The target was peptide deformylase from Amedibacillus dolichus, with this sequence: MRPAVGIAAIQLGIPKKMLAVVVPDEEGNSQEFALANARIVSESVQLSYLKNGEGCLSVEKEHQGLVPRHARITVKAYDLLQDKEITIKASDYLAIVLQHEIDHFSGTLFYDRINQNDPWHAEKDSIIIE

The starting binder was a nanobody (VHH), with this sequence: QVQLQESGGGLVQPGGSLRLSCTASESSPVILAMGWYRQISGKERELVARIIPGLGETDYSDSVKGRFTITRDNTKNTVYLQMNSLKRGDTAVYYCNAFLIFRGRLENIWGQGTQVTVSS

Predicted complex (target, then binder):
């Protein structure tokens, strides 16, 4: 079982718009965020996909397929670790994880976004993340 | 490795009081949520009380509102559950739970449980 890299509070039965992520940066160091009221304020047209799809702690059945995400996003949030508002410009893996977790705020699960007719379809000029 | 250390359970008469405590064993975890669940015999584990330090918020189940109070000692990674006006229906195993970041990992940790018995 793989350790979670992100989680939304609702997945623990906590009805708050709160999430936490722990993802590696380009140097392999751990990037840690604990955010309240995170919202995407800008997003790229270019899409990205995690190569092998996505999973979620609150979803027992695997749902195979590419999950379309914006390749680059800007997120505004209250940072629970620094106790202040911050702006995060995210790309690649971090962008995918943040979009995944923010979707939980509206009850959207990753498989809601998979192309039902062609689950492994990737849009032209998209990025595939390993 | 983070562990939760619980104390304060026991036998008490209806109308009595108990105070539970739960301490995270390491000095450096970032506590995102911490609190108490209970398991009444024959039932599923249910929330009792929870504190979310970063939001300054506490949550209580309806069955304990006005009788139980959760507090946090900011200096010790410890939460306390003050249980007043105890009823026979409060008899359960009480589990501490913490959601935290420690050494670059997201962890959801449970204590071993503390028996609370309300009986005359």
């Amino acid at each position: 079982m793989r350790p979670a890299v992100g989680i939304a509070a609702i997945q623990l039965g906590i009805p708050k718009k709160m999430l936490a992520v722990v993802v590696p940066d380009e140097e392999g160091n751990s990037q840690e965020f604990a955010l309240a009221n995170a919202r995407i304020v800008s997003e790229s047209v270019q899409l990205s996909y995690l190569k092998n799809g996505e999973g979620c702690l609150s979803v027992e059945k695997e749902h195979q397929g590419l999950v379309p995400r914006h390749a680059r996003i800007t997120v505004k949030a209250y940072d629970l670790l620094q106790d202040k508002e911050i702006t995060i410009k995210a790309s690649d893996y971090l962008a995918i994880v943040l979009q995944h977790e923010i979707d939980h705020f509206s009850g959207t699960l990753f498989y809601d976004r998979i192309n039902q007719n062609d689950p492994w379809h990737a849009e032209k000029d998209s990025i595939i993340i390993e | 490795q983070v562990q939760l250390q619980e104390s304060g359970g026991g036998l008490v008469q209806p109308g009595g009081s108990l105070r539970l405590s739960c301490t995270a064993s390491e000095s450096s975890p970032v506590i995102l949520a911490m609190g108490w669940y209970r398991q009444i015999s024959g039932k599923e584990r249910e929330l009792v009380a929870r504190i979310i330090p970063g939001l300054g918020e506490t949550d209580y189940s309806d069955s304990v509102k006005g009788r139980f109070t959760i507090t946090r000692d900011n200096t010790k990674n410890t939460v306390y559950l003050q249980m007043n006006s105890l009823k026979r229906g409060d008899t359960a195993v009480y589990y501490c739970n913490a959601f935290l970041i420690f050494r670059g990992r997201l962890e959801n940790i449970w204590g071993q449980g503390t028996q609370v018995t309300v009986s005359s």

The site combined a largely nonpolar surface, including target Ile7, Leu12, Ile14, Met18, Ala20, Val22 and Leu80, with the charged target residues Lys16 and Glu32. The nanobody met it mainly through its CDR2 and CDR3 loops. Residues are numbered sequentially along each chain, not by an antibody scheme. The structures and binding effects described here, however plausible, were computed and not measured. Each variant was made from, and compared with, the best design so far, called the parent sequence.

Gly104Tyr placed an aromatic ring in CDR3, where glycine had only grazed target Val22, Ser30 and Glu32. The mutation was predicted to be strongly deleterious. No reliable binding pose emerged, possibly because the position had little room for a ring or needed a backbone shape that favors glycine.

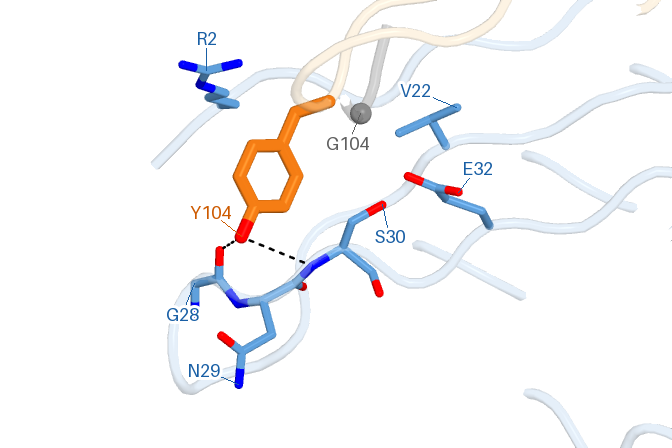
Gly104Tyr is shown with the old side chain in gray, the new one in orange, and target residues, including Val22, Ser30 and Glu32, in blue. Only one of the repeated predictions is pictured each time, with dashes for its possible hydrogen bonds; the text counts only contacts that most of the models share.

Phe99Leu changed a CDR3 residue that rested against target Ile7, Leu12 and Ala20. This variant came out far behind in the prediction and could not be placed with confidence. Leucine is also hydrophobic, so the patch probably required the size or flat face of the phenyl ring.

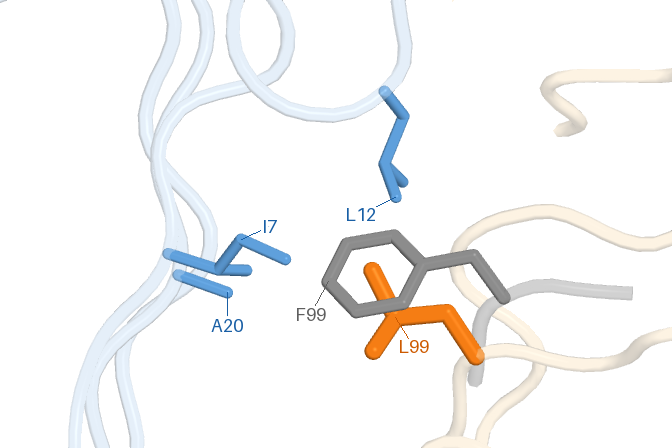
Phe99Leu is shown with target Ile7, Leu12 and Ala20.

In CDR2, Ile52Pro replaced a side chain lying against target Lys16 and Met18. It was expected to hurt binding severely. The resulting pose was uncertain; proline restricts the backbone and lacks an amide hydrogen, so it may have distorted the loop.

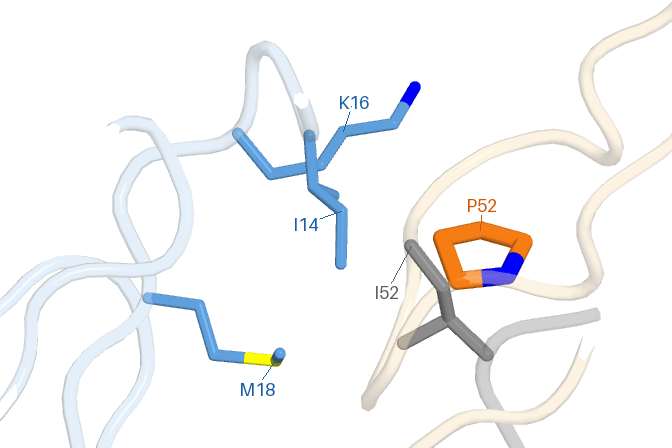
Ile52Pro, laid onto the parent's pose, is shown with target Ile14, Lys16 and Met18.

Glu57Asp, Phe102Tyr and Glu107Leu were introduced together. Binder Glu57 had formed a salt bridge with target Lys16, while the two CDR3 residues had no persistent target contact. The combination was computed to be favorable and became the parent sequence. Asp57 kept the salt bridge on a shorter side chain, and Tyr102 and Leu107 still made no lasting contact. The contacts did not explain the gain, and no single mutation could be credited.

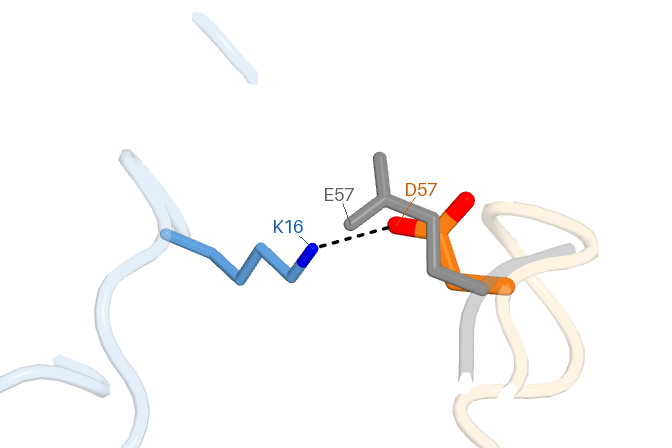
Glu57Asp is shown with target Lys16.

Gly54Ile added a branched side chain to CDR2, where glycine had brushed target Tyr78 and Leu80. It was predicted to impair binding greatly. Ile54 packed on target Leu80, and binder Arg50 gained a hydrogen bond to the backbone of target Leu12. However, binder Ile52 moved from target Lys16 and Met18 to Ile14, and binder Asp59 lost its salt bridge to Lys16. The added bulk seemed to rearrange CDR2 at the expense of more valuable contacts.

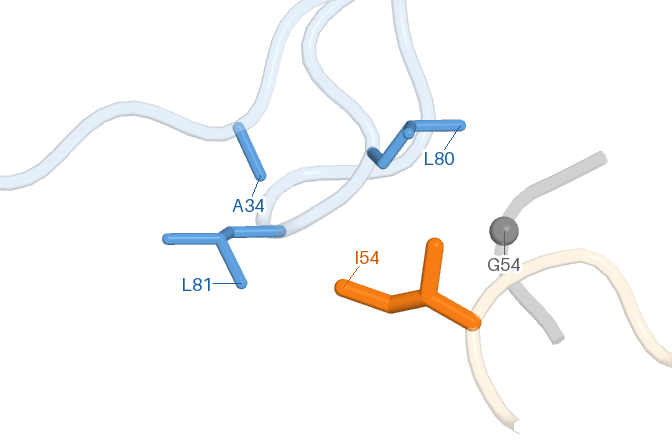
Gly54Ile is shown with target Ala34, Leu80 and Leu81.

Asp59Asn removed the charge from the other CDR2 residue paired with target Lys16. The change was computed to be highly unfavorable. Asn59 held no steady contact with the target. Because asparagine and aspartate are similar in size, the negative charge was probably what mattered.

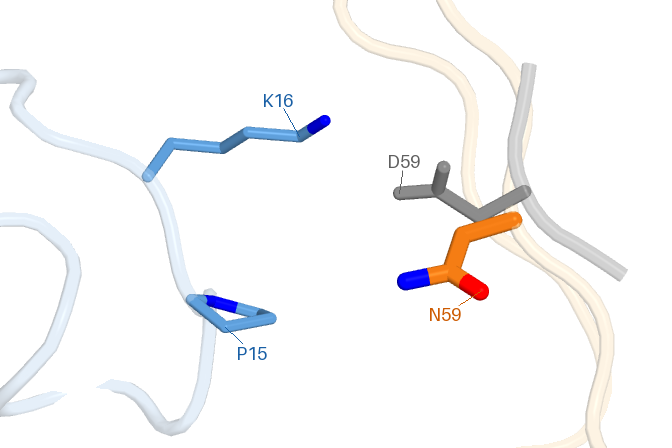
Asp59Asn is shown with target Pro15 and Lys16.

Leu106Phe enlarged a CDR3 residue that sat on target Val5, Gly6, Ala20 and Val22. The variant came out behind in the prediction. The ring also reached target Ala4, Ile7 and Val21, but binder Ile101 shifted from target Glu32 to Val22, and binder Leu55 and Asn108 lost target Lys16 and Leu12, respectively. Accommodating the ring may have cost more elsewhere than its wider reach returned.

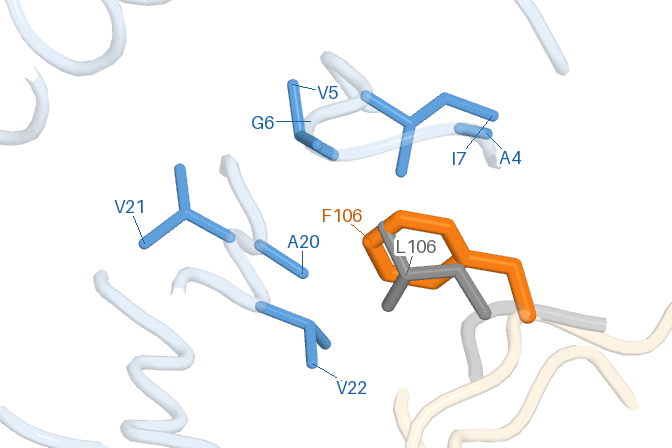
Leu106Phe is shown with target Ala4 through Ile7 and Ala20 through Val22.

Phe99Tyr added a hydroxyl to the ring that contacted target Ile7, Leu12 and Ala20. It was predicted to be strongly deleterious, and no dependable pose was found. The hydroxyl probably either crowded this nonpolar patch or was buried without a hydrogen-bond partner.

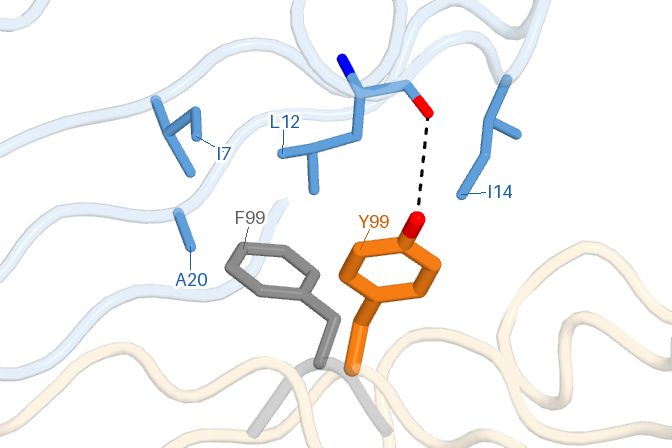
Phe99Tyr is shown with target Ile7, Leu12, Ile14 and Ala20.

The next variant combined Ile52Phe, Gly54Leu and Asn108Pro. In the parent sequence, Ile52 lay against target Lys16 and Met18, Gly54 skimmed target Tyr78 and Leu80, and Asn108 touched target Leu12. The set was expected to hurt binding. Phe52 settled on target Ile14 and Leu54 on target Leu80, while Pro108 kept no stable contact. Among other shifts, binder Asp59 lost its salt bridge. The resemblance to Gly54Ile suggested that bulk at position 54 contributed, although its effect was not isolated.

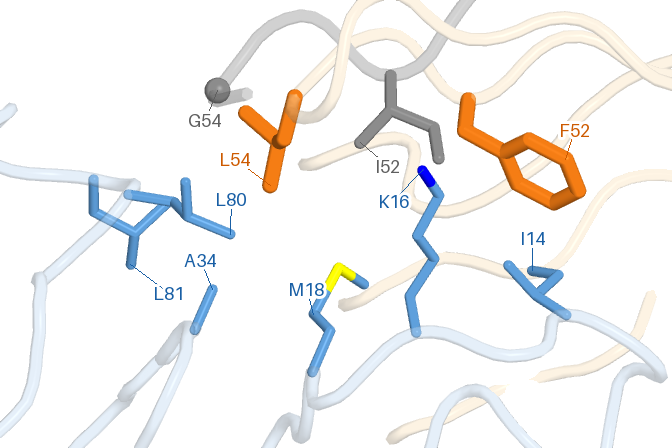
Ile52Phe and Gly54Leu are shown with target residues including Ile14, Lys16, Met18 and Leu80.

Gly104Trp returned to the glycine bordering target Val22, Ser30 and Glu32. This variant fell far behind the parent sequence in the prediction. As with tyrosine, its placement was unresolved, consistent with a need for a very small or flexible residue here.

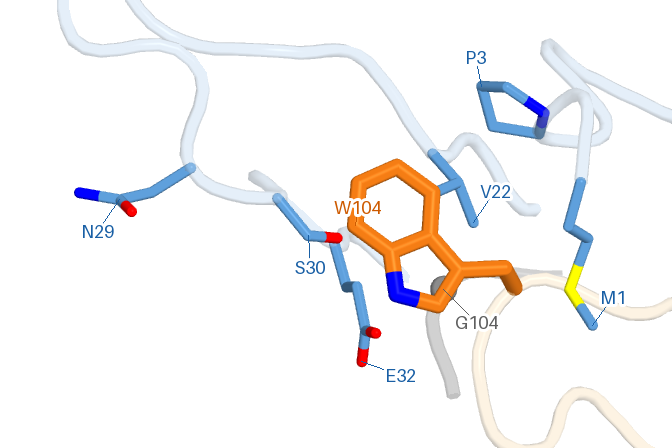
Gly104Trp is shown with target residues including Pro3, Val22, Ser30 and Glu32.

Leu32Glu, Gly54Asn and Gly104Met altered a lightly engaged residue in each loop. Leu32, in CDR1, had been near target Met18, Ala20, Ala34 and Leu81, Gly54 near target Tyr78 and Leu80, and Gly104 near target Val22, Ser30 and Glu32. Together they were computed to be very unfavorable, with no trustworthy pose. A charge beside nonpolar residues or the loss of either glycine could have been responsible.

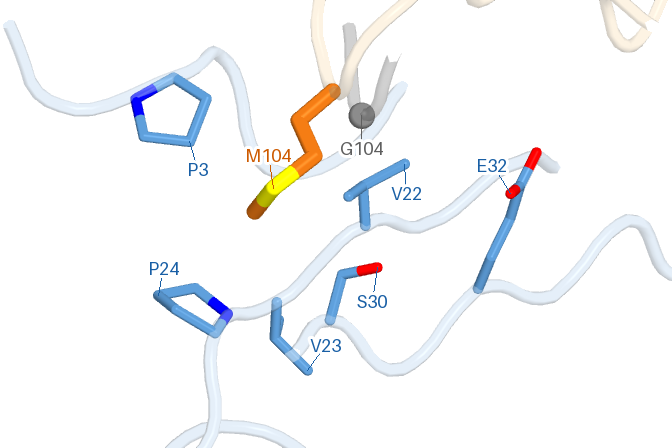
Gly104Met is shown with target residues including Val22, Ser30 and Glu32.

Ile52Val, Ile101Val and Leu106Arg shortened the isoleucines lying on target Lys16 and Met18 and on target Glu32, and replaced the leucine on target Val5, Gly6, Ala20 and Val22. The variant was predicted to impair binding severely. The complex could not be modelled with confidence. Placing charged arginine on a nonpolar surface was a plausible cause, but the valines may also have contributed.

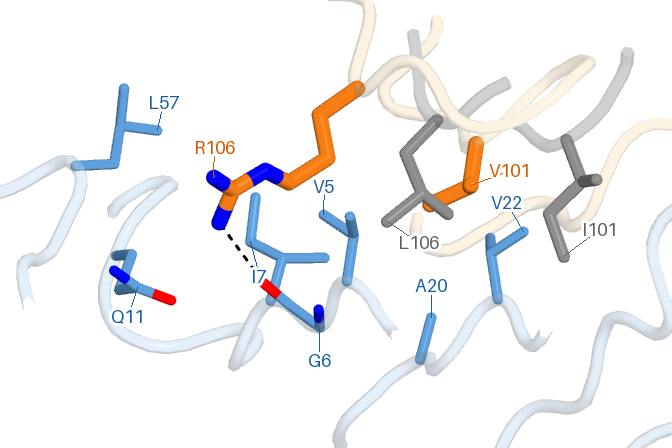
Leu106Arg and Ile101Val are shown with target residues including Val5, Gly6, Ile7, Ala20 and Val22.

Asp57Tyr exchanged a salt-bridge partner of target Lys16 for an aromatic residue. The mutation was predicted to be deleterious. Tyr57 packed against the lysine, but binder Asp59 also lost its salt bridge, binder Ile52 moved from Lys16 to target Ile14, and binder Asn108 left target Leu12. Packing apparently could not substitute for the charge pairing that either glutamate or aspartate had supplied.

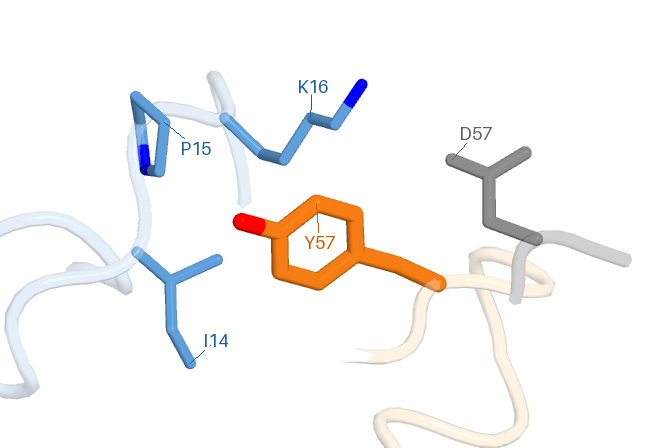
Asp57Tyr is shown with target Ile14, Pro15 and Lys16.

Val30Ser put a small polar residue in CDR1, where valine had made only glancing contact with target Leu81. It was expected to help binding and was carried into the parent sequence. Ser30 remained marginal to the interface, while binder Leu32 gained packing on target Ala34, binder Leu106 reached target Ile7, and binder Leu55 lost target Lys16. The predicted benefit was probably indirect, through a small adjustment in how the loops sat.

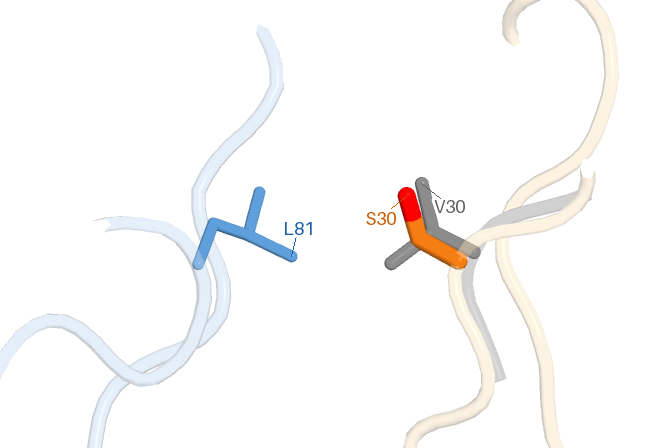
Val30Ser is shown with target Leu81.

Leu106Ile moved the branch point of the side chain that now contacted target Gly6, Ile7, Ala20 and Val22. This variant came out ahead in the prediction and became the parent sequence. Ile106 kept those contacts and added target Val21. Binder Phe99 extended to target Ala9 and Ile14, and binder Ile101 to target Ala20. Unlike phenylalanine, isoleucine changed shape without adding volume, which may have let CDR3 settle more closely.

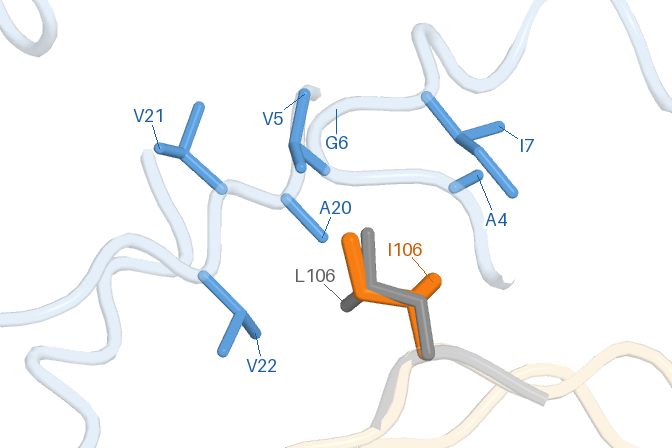
Leu106Ile is shown with target Ala4 through Ile7 and Ala20 through Val22.

Ser30Gly, Leu32Phe and Phe99Tyr were then combined. Ser30 had grazed target Leu81, Leu32 had rested on target Ala34, and Phe99 had covered target Ile7, Ala9, Leu12, Ile14 and Ala20. The combination was computed to be strongly unfavorable. Phe32 added target Ala20 and Leu80, and CDR2 made new contacts with target Ala36 and Tyr78, but Tyr99 retained only Leu12 and Ile14. Binder Leu55, Ile101 and Asn108 also lost contacts. Given its earlier effect alone, Phe99Tyr was a likely contributor.

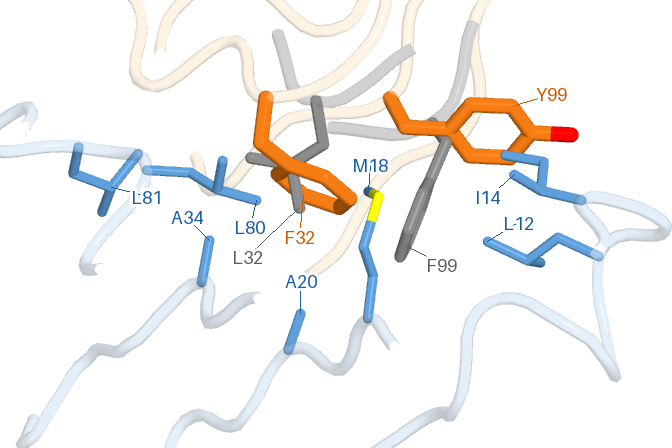
Phe99Tyr and Leu32Phe are shown with target residues including Leu12, Ile14, Ala20, Ala34 and Leu80.

Arg105Gln removed a positive charge from a CDR3 residue that scarcely reached target Pro3. It was predicted to be essentially neutral, and the parent sequence was kept. Gln105 made the same faint contact, suggesting that the charge contributed little.

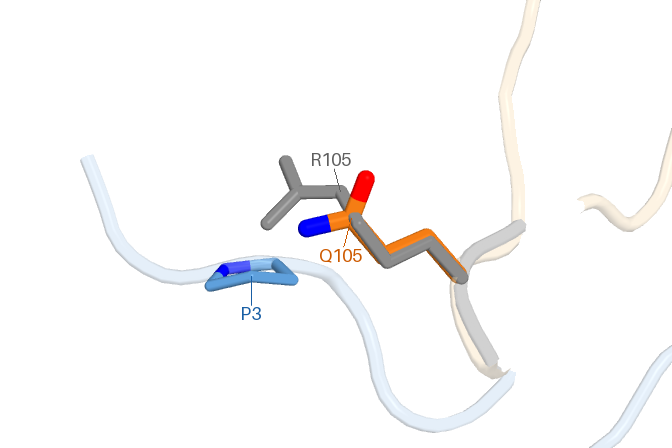
Arg105Gln is shown with target Pro3.

Leu55Asn, Phe99Tyr and Arg105Ile changed, respectively, the leucine on target Met18 and Leu80, the ring on the patch around target Ile7 and Leu12, and the arginine near target Pro3. The variant was expected to hurt binding greatly. It yielded no convincing pose. Tyr99 could have been sufficient to cause this, so the effects of the other mutations remained unclear.

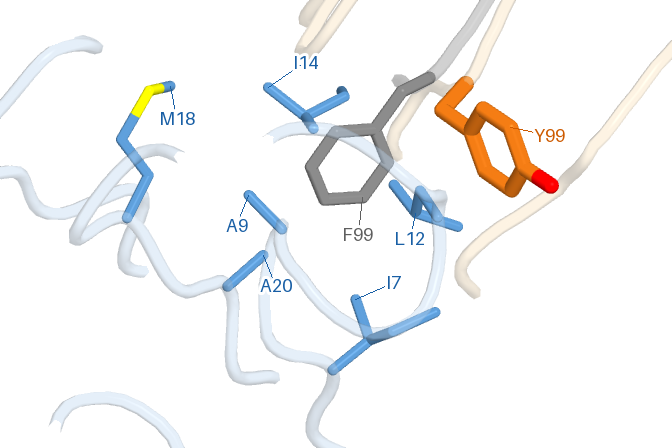
Phe99Tyr is shown with target Ile7, Ala9, Leu12, Ile14, Met18 and Ala20.

The best design overall carried Val30Ser, Glu57Asp, Phe102Tyr, Leu106Ile and Glu107Leu. It came out far ahead of the starting nanobody in the prediction, with a confidently modelled interface. Its sequence was: QVQLQESGGGLVQPGGSLRLSCTASESSPSILAMGWYRQISGKERELVARIIPGLGDTDYSDSVKGRFTITRDNTKNTVYLQMNSLKRGDTAVYYCNAFLIYRGRILNIWGQGTQVTVSS

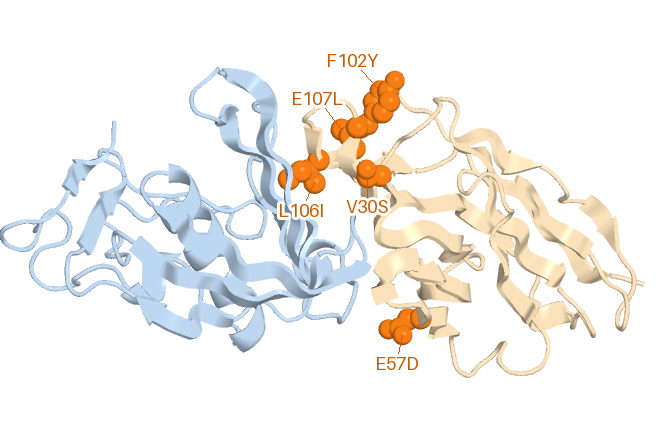
The final complex is shown with the target in pale blue, the binder in pale orange, and the side chains that differ from the start as orange spheres.

The predictions favored a binder that combined closely fitted hydrophobic packing in CDR3 with charge pairing in CDR2. In CDR3, this meant phenylalanine at position 99, over target Ile7, Ala9, Leu12, Ile14 and Ala20, and a medium-sized aliphatic residue at 106, preferably isoleucine, over target Gly6, Ile7 and Ala20 through Val22. In CDR2, it meant acidic residues at both 57 and 59, paired with target Lys16. Binder Leu32, Arg50, Ile52, Leu55, Ile101 and Asn108 supplied the surrounding packing. Glycine was preferred at 54 and at 104, whose backbone formed a hydrogen bond with target Glu32 in the final model. Serine was favored over valine at 30, and position 105 tolerated glutamine.

The predictions disfavored leucine or tyrosine at 99, phenylalanine at 106, proline at 52, bulky replacements for either glycine, and loss of either negative charge facing target Lys16. Charged residues at 32 and 106 were also suspect, although they were tested only alongside other mutations. Larger side chains that gained local contacts while displacing established ones were predicted to be a poor trade.